# Designing a nanobody against an FeS cluster biogenesis domain

The target is an FeS cluster biogenesis domain-containing protein, or possibly one domain of it.

Target sequence: MRLKERELITVYLKKHLVTENSDGDETIIYSDKSVELKMNVQNAGGTVNAQIYGMRLPYIKACKYQGLVIKEGENELDGLCVFVESEDRPDYHIQSIQTFSTHLNIMIERL

The site spans strand residues (His16 to Val18, Glu26, Ile28, Leu77, His93, Gln95, Ser96, Glu109), helical Ile52 and Tyr53, and loop residues including Arg56, Glu74 and Glu76.

Starting nanobody: DVQLQASGGGSVQAGGSLRLSCVASQNISLFILLGWYRQVPGSQRERVALITGANLLYAGSVEGRFTISRDNAKNSIYLQMNNLKPEDSAVYYCRATHEDSYWGQGTQVTVSS

In silico complex, binder last:
Amino acid sequence: MRLKERELITVYLKKHLVTENSDGDETIIYSDKSVELKMNVQNAGGTVNAQIYGMRLPYIKACKYQGLVIKEGENELDGLCVFVESEDRPDYHIQSIQTFSTHLNIMIERL
Amino acid sequence: DVQLQASGGGSVQAGGSLRLSCVASQNISLFILLGWYRQVPGSQRERVALITGANLLYAGSVEGRFTISRDNAKNSIYLQMNNLKPEDSAVYYCRATHEDSYWGQGTQVTVSS
Repeated sequence: MRLKERELITVYLKKHLVTENSDGDETIIYSDKSVELKMNVQNAGGTVNAQIYGMRLPYIKACKYQGLVIKEGENELDGLCVFVESEDRPDYHIQSIQTFSTHLNIMIERL
Repeated sequence: DVQLQASGGGSVQAGGSLRLSCVASQNISLFILLGWYRQVPGSQRERVALITGANLLYAGSVEGRFTISRDNAKNSIYLQMNNLKPEDSAVYYCRATHEDSYWGQGTQVTVSS
């Protein structure tokens, strides 16, 4: 599978971290460091995705990624700036990563 | 609501091992924080171990002795506790978080000298 450049958008990956708020509860924050990546990003549709995500489907995007930065088992729940600037809080996080021989399928959920 | 059922507690001598289990009523792969906490009467509940995505976090007092893990197919979270010490005696609670936090009922761990 080859992704054509015109089918890609720029996104920014930020590692997630656990911190403690003033009440002593754990919360998720994201690293200031971002990594620029290119992905195909589409709405998640179709019967299979509707069965998996149910009522959450409107908040899911289906991505295809060809690169070495994101890996299954390493980047789950990391933040992505998809429709916001690289300096902003991520508007999505990685929900699942599935590895194929030529690419990753990455499902992302709006925060 | 998510129901969490904790089990595996008991009494052991110092140096012994226990494995705690926590079974969720719903799919745990969708939660952002999964973890184990413990509480001794008269003290605040303390964090023992957390899973968030691919990251594992441990309290300093248990690092190297305890291992948190998950099995998404069984909707279960585990805490393997090795080389137990009397100061590990507490009620252990599992926790799962997405927007709200859900807690298990607790399982007692007692470590005698």

Numbering runs sequentially along each chain, without an antibody scheme. Every structure and effect here is a prediction, and none rests on measurement.

Initially, the nanobody's CDR1 meets target Ile28, Arg56, Leu77 and Gln95, while CDR2 lies against target His16, Val18 and Glu74. Several nanobody residues, including framework Tyr37 and Arg47, surround target Glu26. Each design mutates the incumbent, the best nanobody so far, and is compared with it.

## Design 1: positions 95 and 98

CDR3 receives valine in place of Arg95, which forms a salt bridge with target Glu26, and tyrosine in place of His98, which grazes target Arg56 and Glu109. The pair is predicted to diminish binding sharply and is dropped. No reliable binding arrangement emerges. Losing a positive charge beside the glutamate may matter, but so may the larger ring.

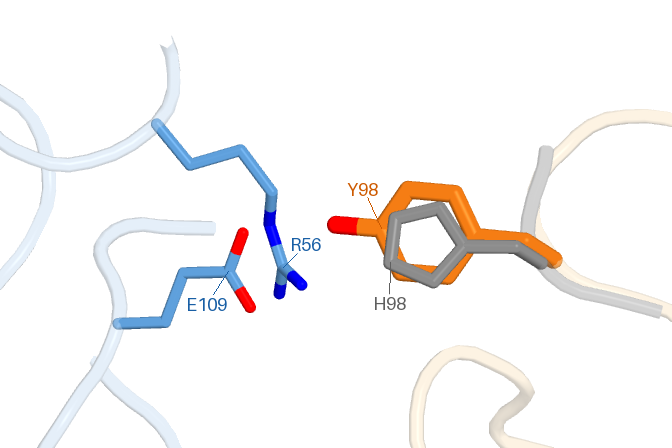
Tyrosine in place of His98 near target Arg56 and Glu109, overlaid on the earlier pose, with the old side chain gray, the new orange and the target blue. The close-ups each come from a single predicted structure, whose polar contacts are dashed; some don't hold up in repeat predictions, and the text doesn't count them.

## Design 2: positions 52, 55 and 101

CDR2 takes alanine in place of Thr52 and leucine in place of Asn55; CDR3 takes alanine in place of Ser101. Thr52 hydrogen-bonds to target His16 and rests against it and Val18, Asn55 brushes His16, and Ser101 has no lasting contact.

This combination is predicted to boost binding greatly and becomes the incumbent. Ala52 retains only the backbone hydrogen bond, Leu55 packs against target His16, and Ala101 stays uninvolved. Nanobody Ile32 also reaches target Ile28 and His93. A less polar CDR2 may seat better, though no single mutation can be credited.

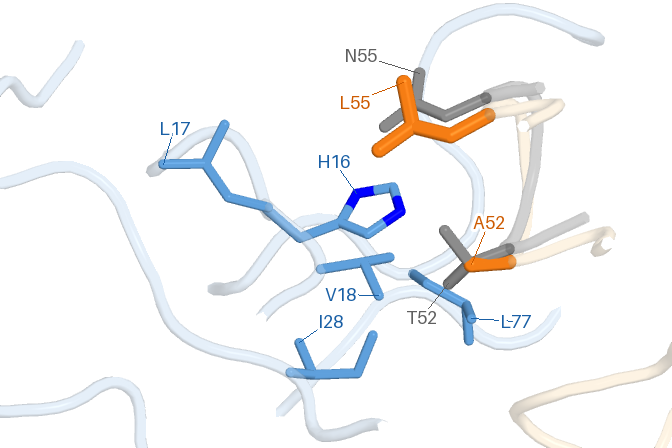
Alanine in place of Thr52 and leucine in place of Asn55, with target His16, Leu17 and Val18.

## Design 3: position 52

The mutation is serine in place of Ala52, whose backbone bonds to target His16. It is predicted to diminish binding greatly, so alanine stays. Serine adds a hydrogen bond to His16, but nanobody Ile32 loses target Ile28 and His93. A hydroxyl here, as in the original threonine, may bond at the expense of the wider fit.

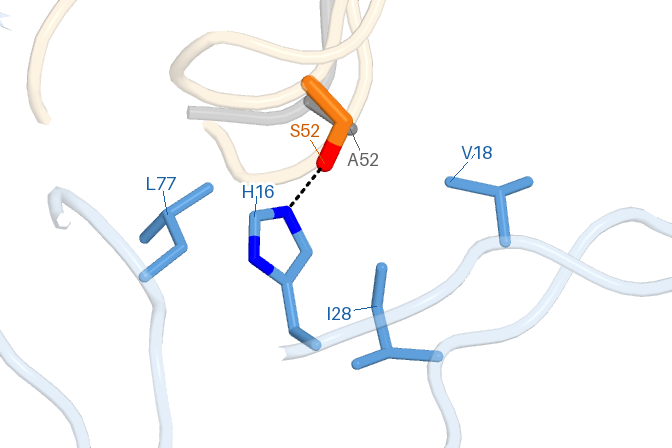
Serine in place of Ala52, with target His16, Val18, Ile28 and Leu77.

## Design 4: positions 33, 52 and 55

This design has glutamine in place of Leu33, a CDR1 neighbor of target Glu26, plus threonine in place of Ala52 and asparagine in place of Leu55, both at target His16. Predicted binding is much diminished, and the incumbent stands. The docking becomes uncertain. Since the starting nanobody docks with Thr52 and Asn55, suspicion also falls on polar glutamine.

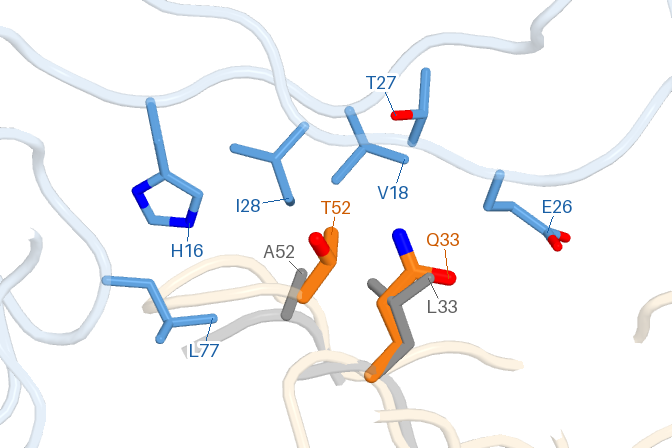
Threonine in place of Ala52 and glutamine in place of Leu33, overlaid on the earlier pose near target His16, Glu26 and Ile28.

## Design 5: positions 54 and 55

CDR2 gets glycine in place of Ala54 and phenylalanine in place of Leu55. Ala54 touches target Glu74 and bonds backbone to backbone with Glu76; Leu55 lies against target His16. Together they are predicted to diminish binding severely and are discarded. No dependable complex forms, perhaps because glycine loosens the loop or the ring crowds it.

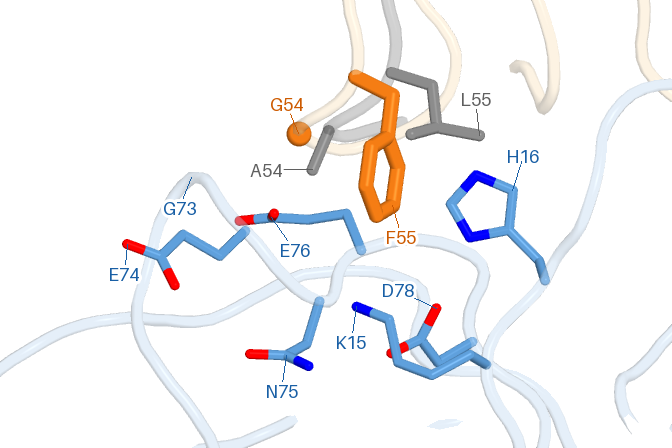
Glycine in place of Ala54 and phenylalanine in place of Leu55, with target His16, Glu74 and Glu76.

## Design 6: positions 52, 54 and 98

Here we have threonine in place of Ala52 (at target His16), glycine in place of Ala54 (at target Glu74 and Glu76), and proline in place of His98, now hydrogen-bonded to target Arg56. The incumbent remains, as this set is predicted to diminish binding substantially. Its placement is unresolved. The returning hydroxyl, a looser CDR2 or the loss of histidine's bond could each contribute.

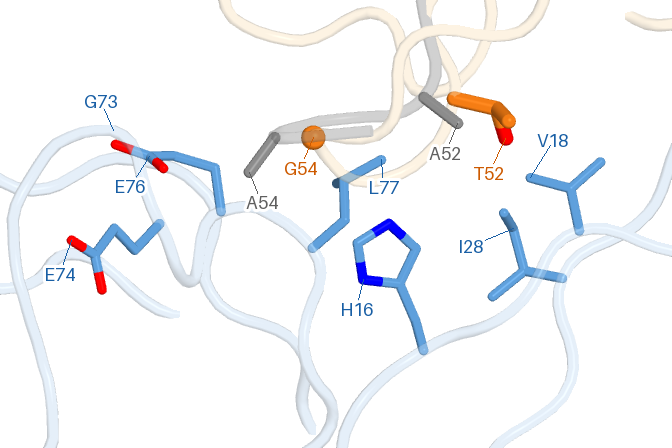
Threonine in place of Ala52 and glycine in place of Ala54, overlaid on the earlier pose near target His16, Glu74 and Glu76.

## Design 7: position 32

CDR1 carries asparagine in place of Ile32, which packs against target Ile28, Leu77 and His93. The mutation is predicted to boost binding and is kept. Asn32 touches only Leu77, while nanobody Leu30 gains a backbone hydrogen bond to target Arg56. The loop may settle more favorably, and isoleucine's extra packing appears dispensable.

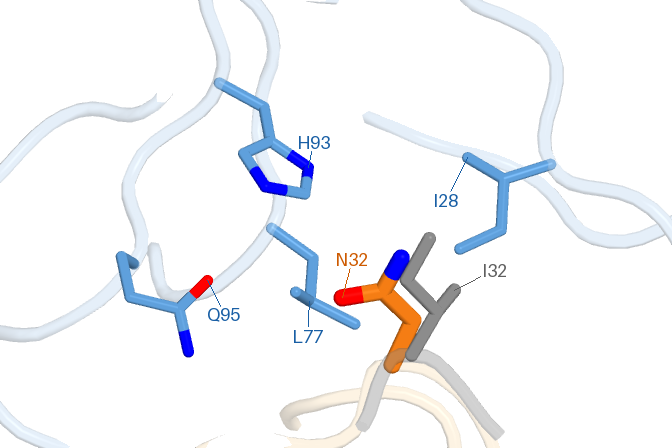
Asparagine in place of Ile32, with target Ile28, Leu77, His93 and Gln95.

## Design 8: positions 31 and 54

The mutations are tryptophan in place of Phe31, a CDR1 residue skimming target Gln95, and threonine in place of Ala54, beside target Glu74. They are predicted to diminish binding markedly, and neither is retained. No convincing arrangement is found. Both add bulk, so either could obstruct docking.

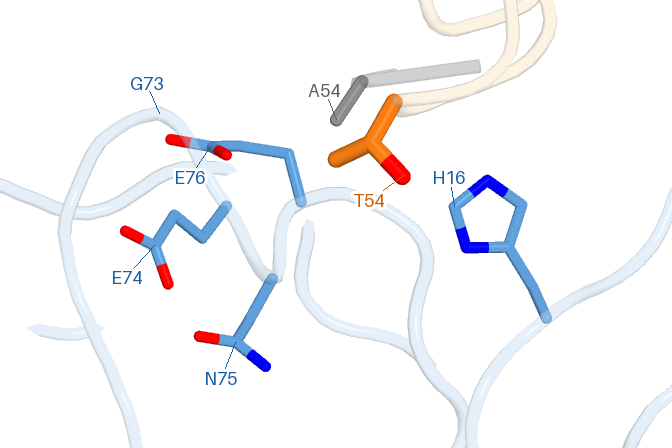
Threonine in place of Ala54, overlaid on the earlier pose near target Glu74 and Glu76.

## Design 9: position 54

Next comes leucine in place of Ala54, whose contact is target Glu74. This alone is predicted to diminish binding steeply, so alanine remains. The nanobody has no well-defined placement, suggesting little room for a large hydrophobic group against this acidic loop.

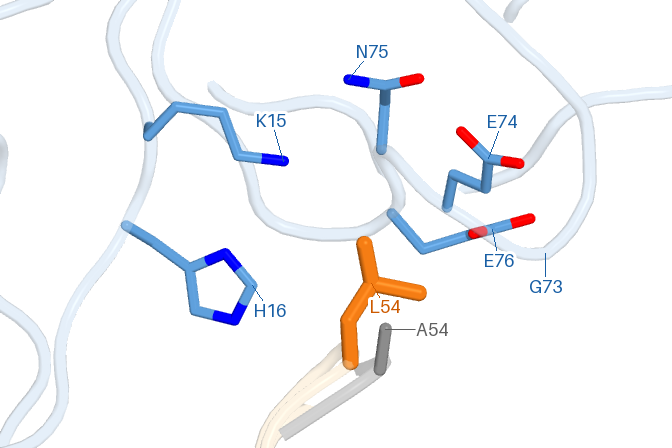
Leucine in place of Ala54, overlaid on the earlier pose near target Gly73 to Glu76.

## Design 10: positions 29 and 97

CDR1 receives phenylalanine in place of Ser29, which makes a backbone hydrogen bond with target Gln95. CDR3 receives glutamine in place of Thr97, which lacks a stable contact. A new incumbent results, since the pair is predicted to boost binding. Phe29 preserves the bond and packs against target Ile52 and Ser96, while Gln97 still has no regular partner. Covering hydrophobic surface with the ring is the likelier explanation, though it is not tested alone.

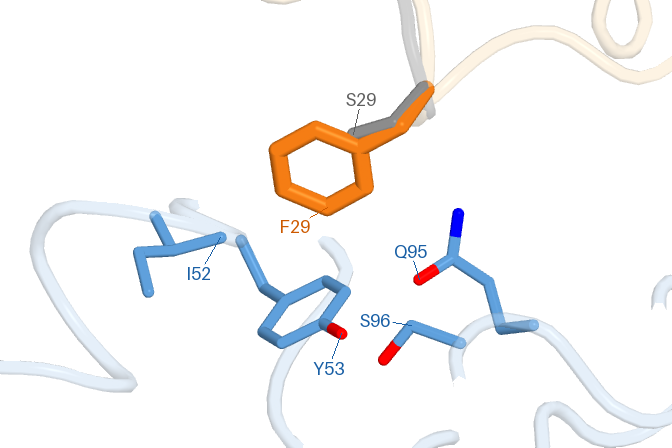
Phenylalanine in place of Ser29, with target Ile52, Tyr53, Gln95 and Ser96.

## Design 11: positions 33 and 53

This design puts phenylalanine in place of Leu33, against target Glu26 and Ile28, and tryptophan in place of Gly53, in faint contact with target His16, Glu76 and Leu77. It is predicted to diminish binding heavily and is set aside.

Phe33 adds target Val18, Trp53 presses against Glu76 and Leu77, and CDR3 gains polar contacts at target Asp25 and Glu26. However, nanobody Ala52 and Leu55 lose target His16, and Leu55 also leaves Leu17. The rings probably push CDR2 off its strand.

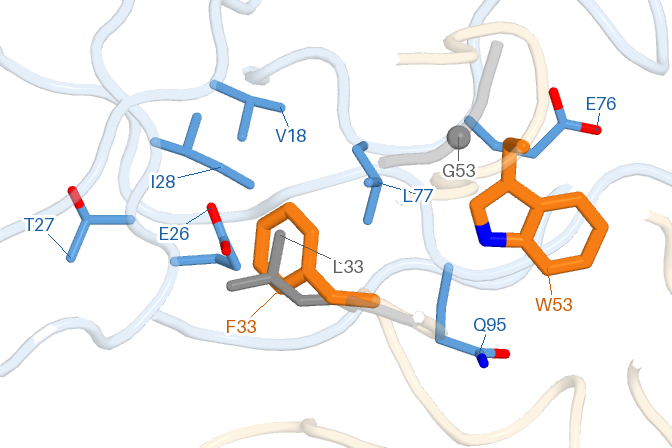
Phenylalanine in place of Leu33 and tryptophan in place of Gly53, with target Val18, Glu26, Ile28, Glu76 and Leu77.

## Design 12: positions 33 and 55

We now consider arginine in place of Leu33, which meets target Glu26 and Ile28, and glutamine in place of Leu55, which covers target His16 and Leu17. Binding is predicted to be greatly diminished, and both leucines stay. No trustworthy complex appears. Although arginine could pair with glutamate, these positions may need hydrophobic packing more.

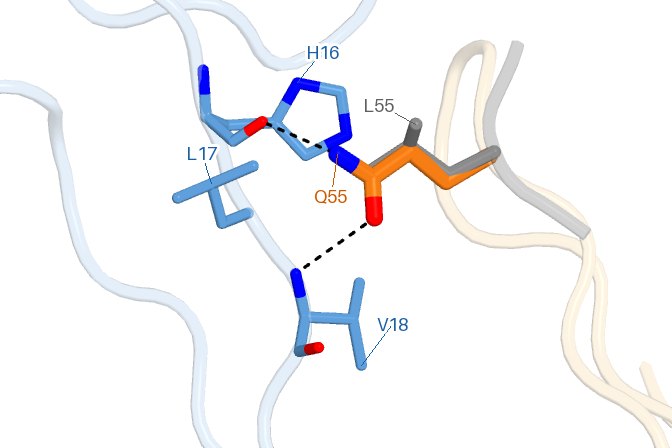
Glutamine in place of Leu55, with target His16, Leu17 and Val18.

## Design 13: position 53

CDR2 takes serine in place of Gly53, which lightly touches target His16, Glu76 and Leu77. The mutation is predicted to diminish binding and is not adopted. Serine bonds to the Glu76 backbone and packs against Glu76 and Leu77, but nanobody Ala54 loses target Glu74. Even a small side chain may displace this loop.

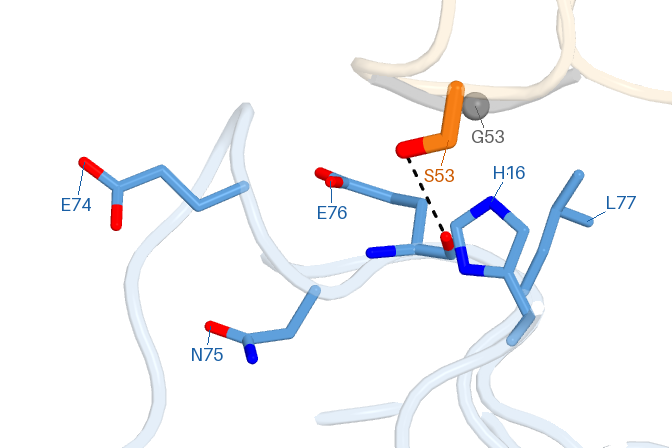
Serine in place of Gly53, with target Glu74, Glu76 and Leu77.

## Design 14: positions 32 and 98

The mutations are valine in place of Asn32, beside target Leu77, and tryptophan in place of His98, which now packs and hydrogen-bonds with target Arg56 and Glu109. The incumbent holds, for they are predicted to diminish binding. Val32 switches to target Ile28, Trp98 merely rests on Arg56, and nanobody Leu55 loses target Leu17. Gains at target Tyr53 and Glu76 apparently cannot compensate; histidine's lost bonds are one plausible cost.

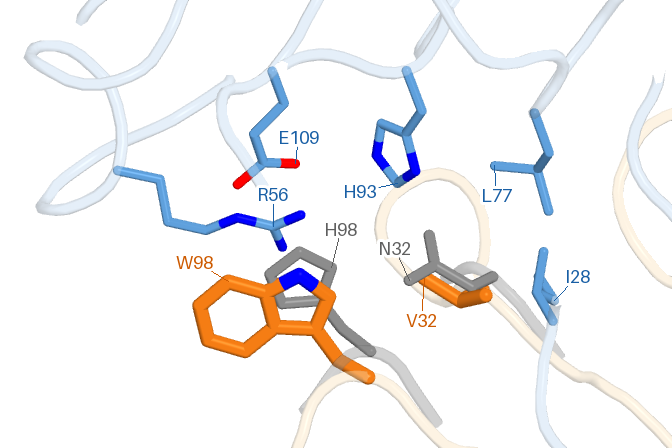
Tryptophan in place of His98 and valine in place of Asn32, with target Ile28, Arg56, Leu77 and Glu109.

## Design 15: positions 30, 50 and 55

This design has phenylalanine in place of Leu30 (at target Tyr53 and Arg56), valine in place of Leu50 (at target Glu26), and glycine in place of Leu55 (at target His16 and Leu17). It is predicted to diminish binding drastically and is abandoned. The nanobody shifts. Phe30 adds target Ile52 but lacks the backbone bond to Arg56, while Val50 and Gly55, probably too short, lose steady contact.

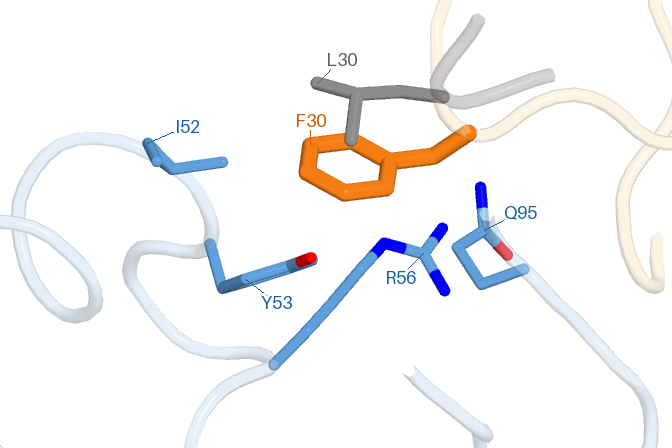
Phenylalanine in place of Leu30, with target Ile52, Tyr53, Arg56 and Gln95.

## Design 16: positions 52 and 57

CDR2 gets glycine in place of Ala52, backbone-bonded to target His16, and proline in place of Leu57, which lies against target Val18. The pair is predicted to diminish binding strongly, leaving the incumbent unchanged. The docking is indeterminate. Flexible glycine or restrictive proline could distort the loop.

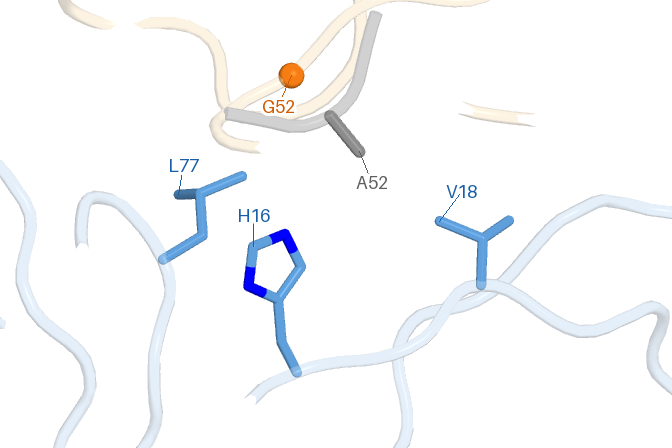
Glycine in place of Ala52, overlaid on the earlier pose near target His16, Val18 and Leu77.

## What this target wants

Design 10 is the best overall. It carries Phe29, Asn32, Ala52, Leu55, Gln97 and Ala101, which together are predicted to boost binding greatly over the start, with a confidently modelled interface.

Final nanobody: DVQLQASGGGSVQAGGSLRLSCVASQNIFLFNLLGWYRQVPGSQRERVALIAGALLLYAGSVEGRFTISRDNAKNSIYLQMNNLKPEDSAVYYCRAQHEDAYWGQGTQVTVSS

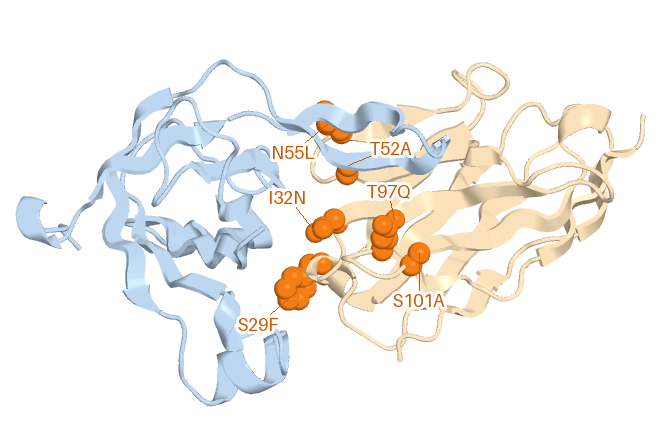
The final complex, with the target pale blue, the nanobody pale orange and side chains differing from the start as orange spheres.

In CDR2, the predictions favor a compact Ala52, Gly53 and Ala54, followed by Leu55 and Leu57 covering target His16 to Val18. In CDR1, they favor aromatic Phe29 against target Ile52, Leu30 at target Tyr53 and Arg56, and polar Asn32 beside target Leu77.

Target Glu26 is held by nanobody Tyr37 through a hydrogen bond and Arg47 through a salt bridge, both untested by mutation, with Leu33 and Leu50 packed alongside. Nanobody His98 supplies a polar ring that bonds to target Arg56 and Glu109. The preferences at 29, 30, 33, 50, 55, 57 and 98 come only from combined mutations and are less certain.

The predictions argue against a hydroxyl at 52, a side chain at 53 and bulk at 54. On this surface, a new contact can cost more than it gains if it unseats the neighboring residues.